# Edits to a minibinder against a RusA family endodeoxyribonuclease

The target was a RusA family crossover junction endodeoxyribonuclease from Arcobacteraceae, possibly one domain of it.

Target sequence: MKNLLILKTIPILLNKLYQPIIRNGRPSIIKNKKAKEFIQLVQMEAIRQKIKKIDGEVSFKCDVLIKDRKNYDIDSVIKLLFDSLNGIAYKDDKFIVELIVRKHTNAEFDGLNILIEEVDNEQNLH

Starting binder sequence: EEWRSATLTIFADEPPTESDKDKAKKAARAFFKRNGITDIDVDAEITEDDDGEEDVVVSLRYRQ

Modelled complex:
Amino acid sequence: MKNLLILKTIPILLNKLYQPIIRNGRPSIIKNKKAKEFIQLVQMEAIRQKIKKIDGEVSFKCDVLIKDRKNYDIDSVIKLLFDSLNGIAYKDDKFIVELIVRKHTNAEFDGLNILIEEVDNEQNLH
Amino acid sequence: EEWRSATLTIFADEPPTESDKDKAKKAARAFFKRNGITDIDVDAEITEDDDGEEDVVVSLRYRQ
Repeated sequence: MKNLLILKTIPILLNKLYQPIIRNGRPSIIKNKKAKEFIQLVQMEAIRQKIKKIDGEVSFKCDVLIKDRKNYDIDSVIKLLFDSLNGIAYKDDKFIVELIVRKHTNAEFDGLNILIEEVDNEQNLH
Repeated sequence: EEWRSATLTIFADEPPTESDKDKAKKAARAFFKRNGITDIDVDAEITEDDDGEEDVVVSLRYRQ
């Protein structure tokens, strides 16, 4: 089973994804508004693009398109992307057994091309 | 066409209440209807996310 999710013209440079707060007199760290909006946008697009939940282990392949010529850190966006697809493309991102991410600068737009594939894996006893 | 399942998180500016569960289910049905999906079962619960914030989580079964 293959899931192809194409996110064109999506904000991928999220300089801050978390914000400090005080909760019950204690410092805490939560997702900021931009991170929450990103998650919701990805969820909505995944439904529109007919993404189907895979019940087994998956391979996660992502091309990150950066319109700017500068090569930014994208690790936070990738982490949010995993969270966004929990319960939609897979039950939990712990079932991702292969991860391939490629960064492309000087692209036409900011975007994400995502391929999620069922791993044809015999979970054999030896 | 086949039955599918998904979960969606609905983030709010304030801690959600029981009435927010009903609003979330209504919004999910409206969103799916706009995308041509009317054969749908929706449930909602208030749960704690990884950050310790309460969110409404909508569980869906739908035909697509």

All structures and effects on binding were computed predictions, not measurements.

## Trial 1: Ala6Gly, Phe11Trp

Glycine in place of Ala6 and tryptophan in place of Phe11 gave far weaker computed binding, so the starting design remained the parent. Ala6 had grazed target Ile47 and Ile88, and Phe11 had rested against target Lys36 and Ile39. The variant could not be placed reliably. Glycine may have loosened the first strand, or the larger ring may have fitted poorly here.

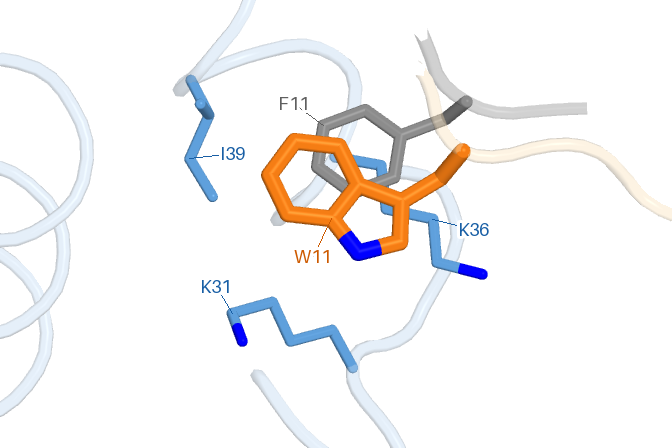
Tryptophan (orange) in place of Phe11 (gray), overlaid on the parent's pose, with target Lys31, Lys36 and Ile39 (blue). Here and below, any dashes link polar atoms that lie close in one sampled model; the text goes by what most predictions agree on, which may be fewer bonds.

## Trial 2: Thr7Arg, Phe11Thr

Arginine in place of Thr7 and threonine in place of Phe11 were predicted to make binding much weaker. Thr7 had shared a backbone hydrogen bond with target Gly87, but no dependable complex emerged for the variant. Threonine probably could not replace the ring's cover of target Lys36 and Ile39, although the arginine may also have contributed.

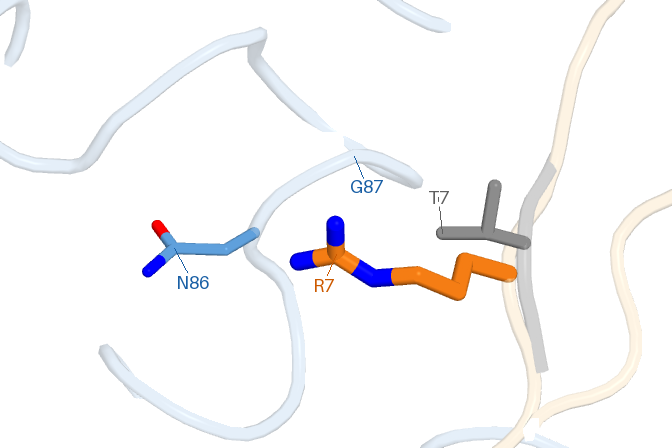
Arginine in place of Thr7, with target Asn86 and Gly87.

## Trial 3: Thr9Ser, Ile10Phe, Asp51Gly

Modelled binding improved with serine in place of Thr9, phenylalanine in place of Ile10 and glycine in place of Asp51, and this variant became the parent. The Ser9 backbone bonded to target Gln40 and Gln43, while Phe10 only brushed the former. Asp51's contacts, including a salt bridge to target Lys31, gave way to a backbone hydrogen bond between Gly51 and target Ile29, and binder Asp49 took over the bridge. Glycine's flexibility may have let the loop settle against the target strand.

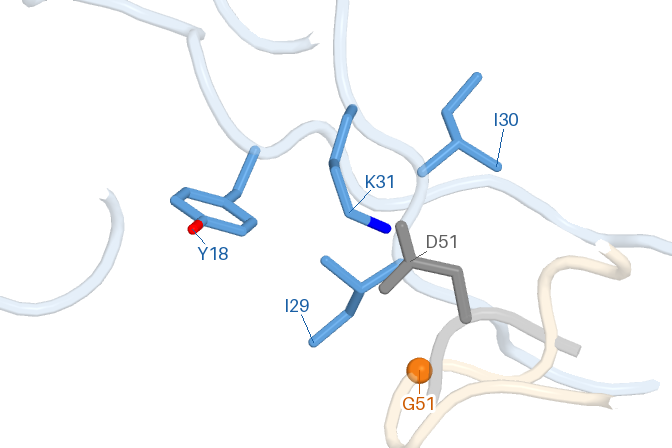
Glycine in place of Asp51, with target Ile29, Ile30 and Lys31.

## Trial 4: Arg4Asn, Ser5Asn, Gly51Asp

With asparagine in place of both Arg4 and Ser5, and aspartate in place of Gly51, the design was predicted to be a far poorer binder than the parent. The three positions lost their hydrogen bonds to target Lys50, Lys53 and Ile29, respectively. Asn4 lay against target Lys52, probably too short to reproduce arginine's reach.

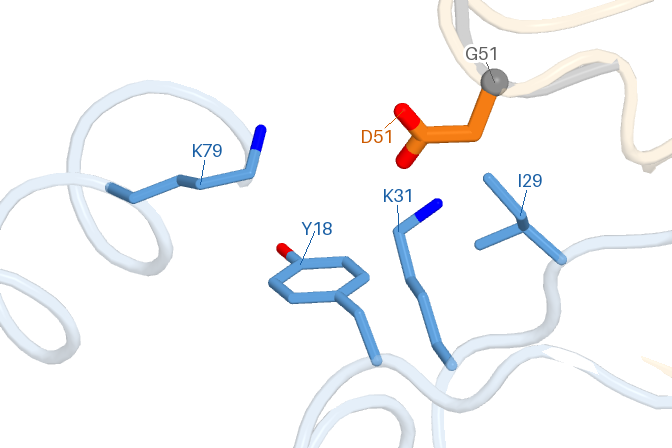
Aspartate in place of Gly51, with target Tyr18, Ile29, Lys31 and Lys79.

## Trial 5: Leu8Ile, Phe31Val, Asp49Glu

The computed effect of isoleucine in place of Leu8, valine in place of Phe31 and glutamate in place of Asp49 was strongly unfavorable. Leu8 had contacted target Gln43, Phe31 had covered target Met44 and Ile47, and Asp49 had paired with target Lys31. The new arrangement was uncertain, but valine plausibly left the hydrophobic patch underfilled.

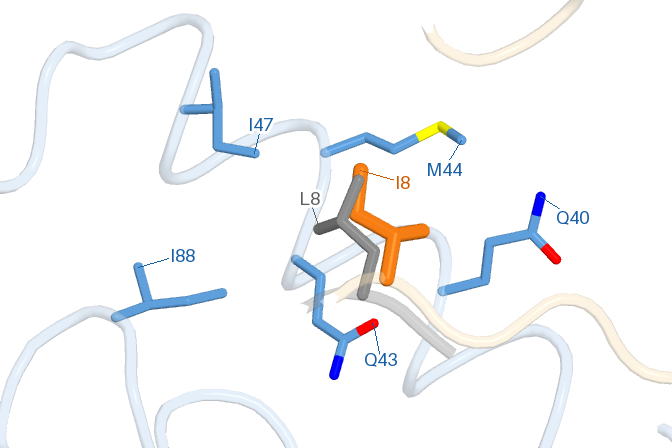
Isoleucine in place of Leu8, with target Gln43, Met44 and Ile47.

## Trial 6: Phe11Trp, Phe32Met

Tryptophan in place of Phe11 and methionine in place of Phe32 gave tighter computed binding, and both were carried forward. Trp11 kept contact with target Lys36 and Ile39, and Met32 with target Ile47, which binder Ala6 now also packed against. Flexible methionine may have eased that packing. Tryptophan's success here suggested that Gly6, or the different parent, accounted for trial 1.

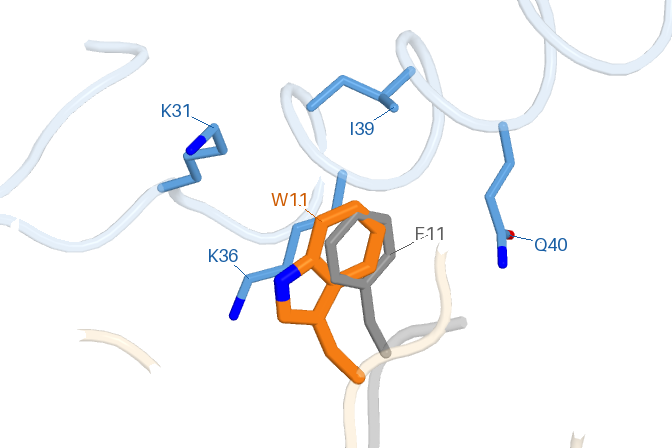
Tryptophan in place of Phe11, with target Lys31, Lys36, Ile39 and Gln40.

## Trial 7: Phe10Met, Glu53Asp, Glu54Arg

Methionine in place of Phe10, aspartate in place of Glu53 and arginine in place of Glu54 were predicted to weaken binding greatly. Met10 remained peripheral, and Asp53 kept the glutamate's contacts. Arg54, however, replaced a salt bridge to target Arg23 with two neighboring positive charges, making repulsion the likeliest cause.

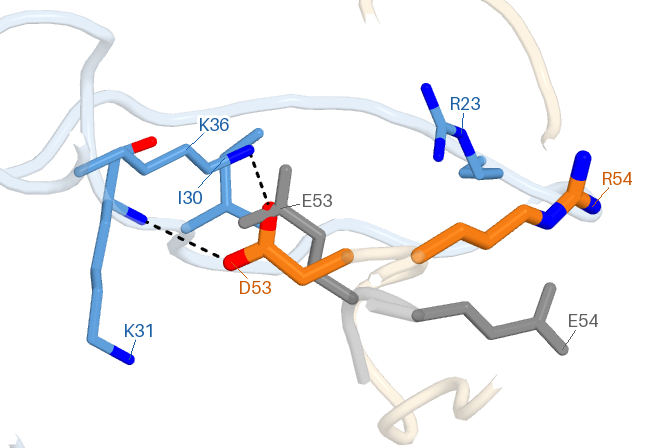
Aspartate in place of Glu53 and arginine in place of Glu54, with target Arg23 and Lys36.

## Trial 8: Ser5Ala, Thr7Val, Phe31Tyr

Modelled binding was impaired with alanine in place of Ser5, valine in place of Thr7 and tyrosine in place of Phe31. Removing the hydroxyls at positions 5 and 7 cost hydrogen bonds to target Lys53 and Asn86. Tyr31 retained the ring's packing and bonded to the backbone of target Met44, apparently without compensating.

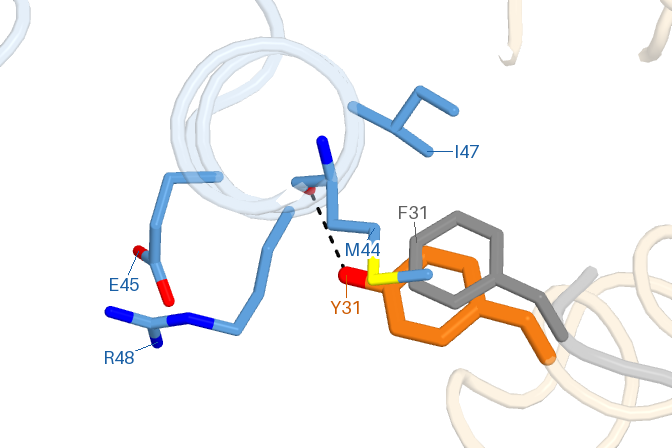
Tyrosine in place of Phe31, with target Met44 and Ile47.

## Trial 9: Asp49Tyr, Glu54Asp, Leu60Tyr

With tyrosine in place of both Asp49 and Leu60, and aspartate in place of Glu54, the design was expected to bind far more poorly than the parent. No reliable complex was obtained. Tyr49 could not keep the salt bridge to target Lys31, Asp54 may have fallen short of target Arg23, and Tyr60 may have crowded the space near target Ile47.

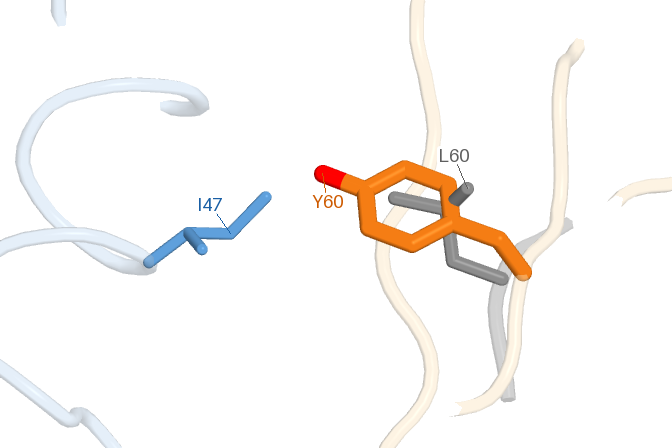
Tyrosine in place of Leu60, overlaid on the parent's pose, with target Ile47.

## Trial 10: Phe10Leu, Asn35Gln, Glu53Phe

The predicted effect of leucine in place of Phe10, glutamine in place of Asn35 and phenylalanine in place of Glu53 was highly unfavorable. Phe53 spread across target Ile21, Arg23 and Ile30 but gave up polar bonds to target Lys31 and Lys36. Leu10 pressed on target Gln40, which lost its bond to binder Ser9, while Gln35 stayed marginal. The added packing seemingly did not repay the polar losses.

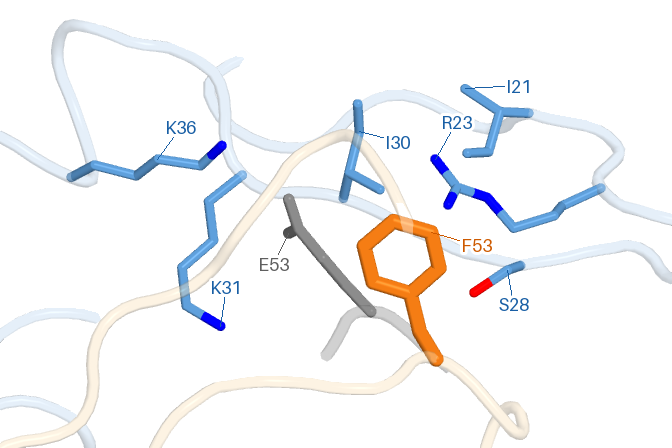
Phenylalanine in place of Glu53, with target Ile21, Arg23, Ile30 and Lys36.

## Trial 11: Ala6Glu, Phe31Leu, Gly51Ala

Glutamate in place of Ala6, leucine in place of Phe31 and alanine in place of Gly51 gave much weaker computed binding and no trustworthy placement. Ala6 and Phe31 had both met target Ile47, where a charge or a smaller side chain probably fitted badly. Alanine may also have restricted the loop beside target Ile29.

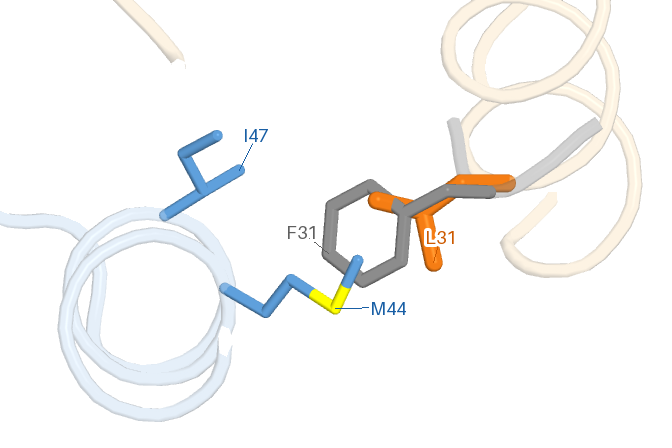
Leucine in place of Phe31, overlaid on the parent's pose, with target Met44 and Ile47.

## Trial 12: Thr7Pro, Ala12Thr, Arg61His

Proline in place of Thr7, threonine in place of Ala12 and histidine in place of Arg61 were predicted to strengthen binding, giving a new parent. Pro7 lacked threonine's hydrogen bond to target Asn86 but sat against target Gly87 and Ile88. Binder Ala6 also reached that isoleucine, Leu8 shifted onto target Met44, and Trp11 exchanged target Ile39 for Lys33. Positions 12 and 61 made no persistent target contact, so proline was the likeliest contributor, though it was not tested alone.

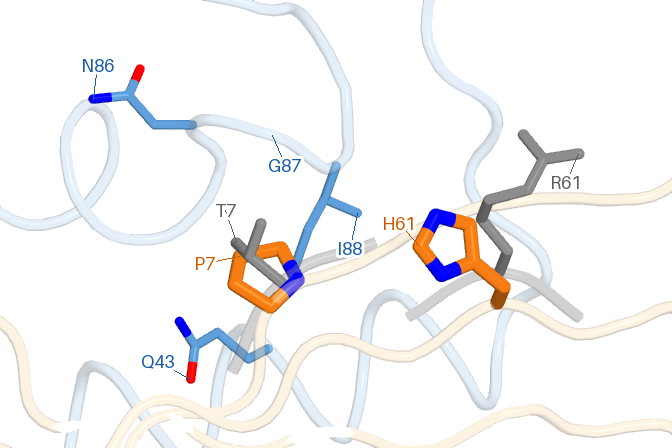
Proline in place of Thr7 and histidine in place of Arg61, with target Asn86, Gly87 and Ile88.

## Trial 13: Glu53Val, Asp55Glu

Modelled binding was roughly preserved with valine in place of Glu53 and glutamate in place of Asp55, and the parent was kept. Both salt bridges to target Lys36 disappeared. Val53 nestled against target Tyr18, Ile29 and Ile30, a hydrophobic fit that may have offset the loss.

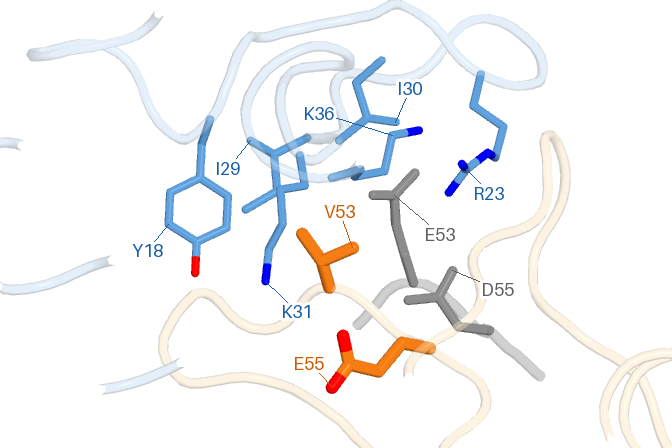
Valine in place of Glu53 and glutamate in place of Asp55, with target Tyr18, Ile29, Ile30 and Lys36.

## Trial 14: Tyr62Gly, Gln64Asn

With glycine in place of Tyr62 and asparagine in place of Gln64, the design was predicted to be a much poorer binder, with no well-defined position. Tyr62 had leaned on target Ile47, and Gln64 had bonded to that residue's backbone. Losing the ring and shortening the amide side chain probably undermined both contacts.

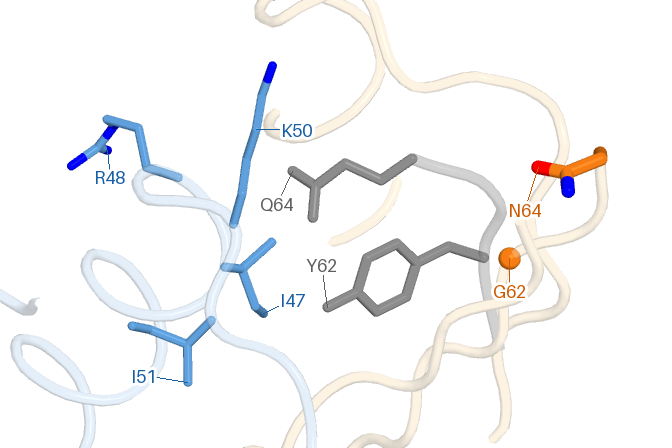
Glycine in place of Tyr62 and asparagine in place of Gln64, overlaid on the parent's pose, with target Ile47 and Lys50.

## Trial 15: Pro7Asn, Lys23Glu, Glu53Asp

The computed effect of asparagine in place of Pro7, glutamate in place of Lys23 and aspartate in place of Glu53 was about neutral, leaving the parent unchanged. Asn7 traded proline's packing for a hydrogen bond to target Asn86. Asp53 bridged to target Arg23 as well as Lys36, and binder Glu23 stayed off the interface. The gains and losses apparently balanced.

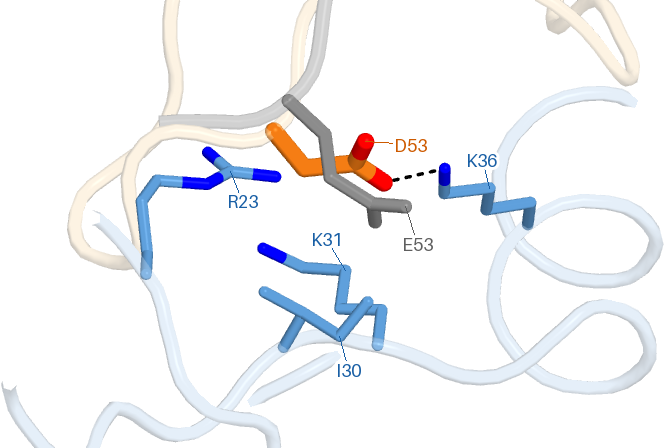
Aspartate in place of Glu53, with target Arg23, Ile30 and Lys36.

## Trial 16: Glu2Asp, Pro7Glu, Glu53Met

Aspartate in place of Glu2, glutamate in place of Pro7 and methionine in place of Glu53 gave weaker computed binding. Asp2 still paired with target Lys52, but Glu7 only skimmed target Ile88. Met53 lost the bridge to target Lys36 without valine's broader packing, so losses at both positions may have gone uncompensated.

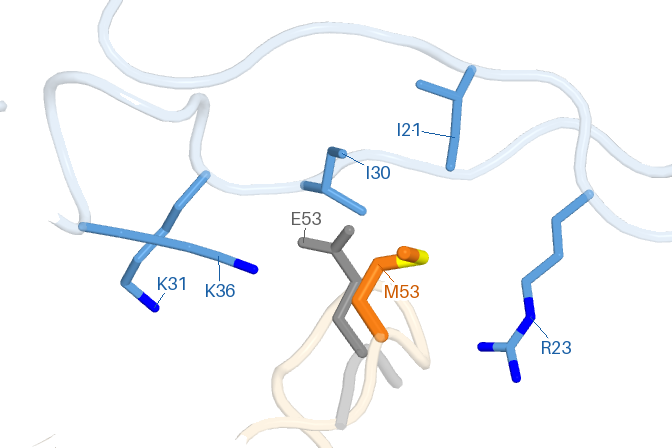
Methionine in place of Glu53, with target Ile30 and Lys36.

## Trial 17: Phe10Leu, Asp49Trp

Leucine in place of Phe10 and tryptophan in place of Asp49 were predicted to make binding far weaker. Position 49 lost its light contact with target Lys31. As in trial 10, which also included Leu10, binder Ser9 lost its bond to target Gln40. These small changes did not explain so large a decline.

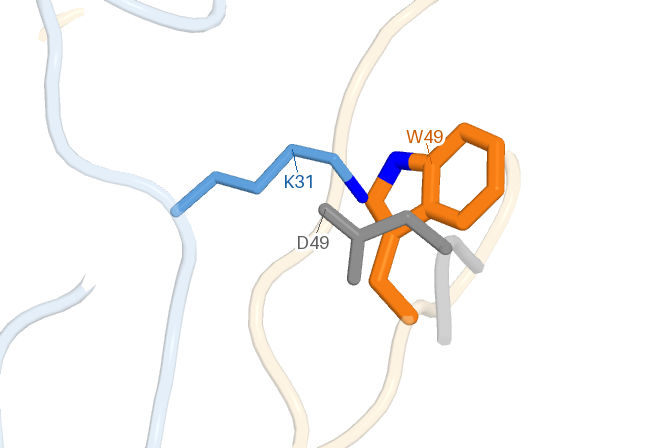
Tryptophan in place of Asp49, with target Lys31.

## Trial 18: Arg4Lys, Asp49Glu, Leu60Gln

Modelled binding was severely impaired with lysine in place of Arg4, glutamate in place of Asp49 and glutamine in place of Leu60. The binder sat differently, with Gln60 bonded to target Leu4 and neither Lys4 nor Glu49 engaged. Arg4's hydrogen bonds to the backbone of target Lys50 and Ile51 may have helped anchor the parent's orientation.

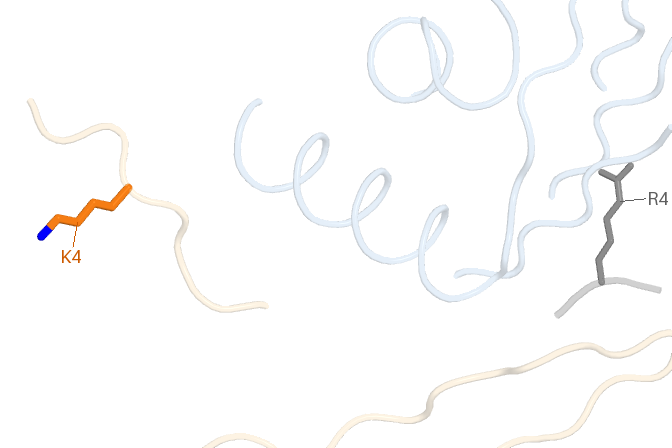
Lysine in place of Arg4, with the parent overlaid on the new pose.

## The final design

The best design came from trial 12, combined the edits of trials 3, 6 and 12, and was predicted to bind far better than the start, with a confidently modelled interface.

Final sequence: EEWRSAPLSFWTDEPPTESDKDKAKKAARAFMKRNGITDIDVDAEITEDDGGEEDVVVSLHYRQ

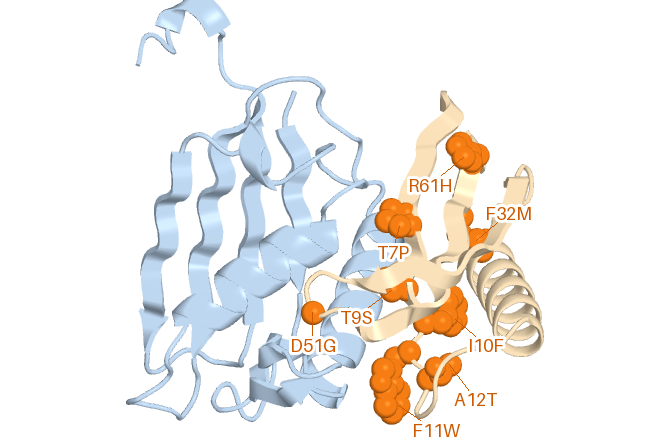
The final complex, with the target pale blue, the binder pale orange and side chains differing from the start as orange spheres.

## What the predictions favored

Because edits always came in groups, preferences at single positions were inferred. The predictions favored hydrophobic cover of target Met44, Ile47 and Ile88, supplied by small Ala6, nonpolar Pro7, Leu8 and Met32, and aromatic Phe31 and Tyr62. They also favored an aromatic ring at position 11 against target Lys36, and hydrogen bonds from binder Arg4, Ser5, Ser9 and Gln64.

Near target Arg23, Lys31 and Lys36, they favored an acidic binder segment retaining Asp49 and Glu54 around a flexible Gly51. Position 53 accepted glutamate, aspartate or a well-packed valine.

Changes to avoid included glycine at 6 or 62, charges at 6 or 7, smaller side chains at 11 or 31, and a positive charge at 54. Every variant replacing Phe10, Asp49 or Leu60 also had much weaker predicted binding, despite those residues' slight contact with the target in the final design.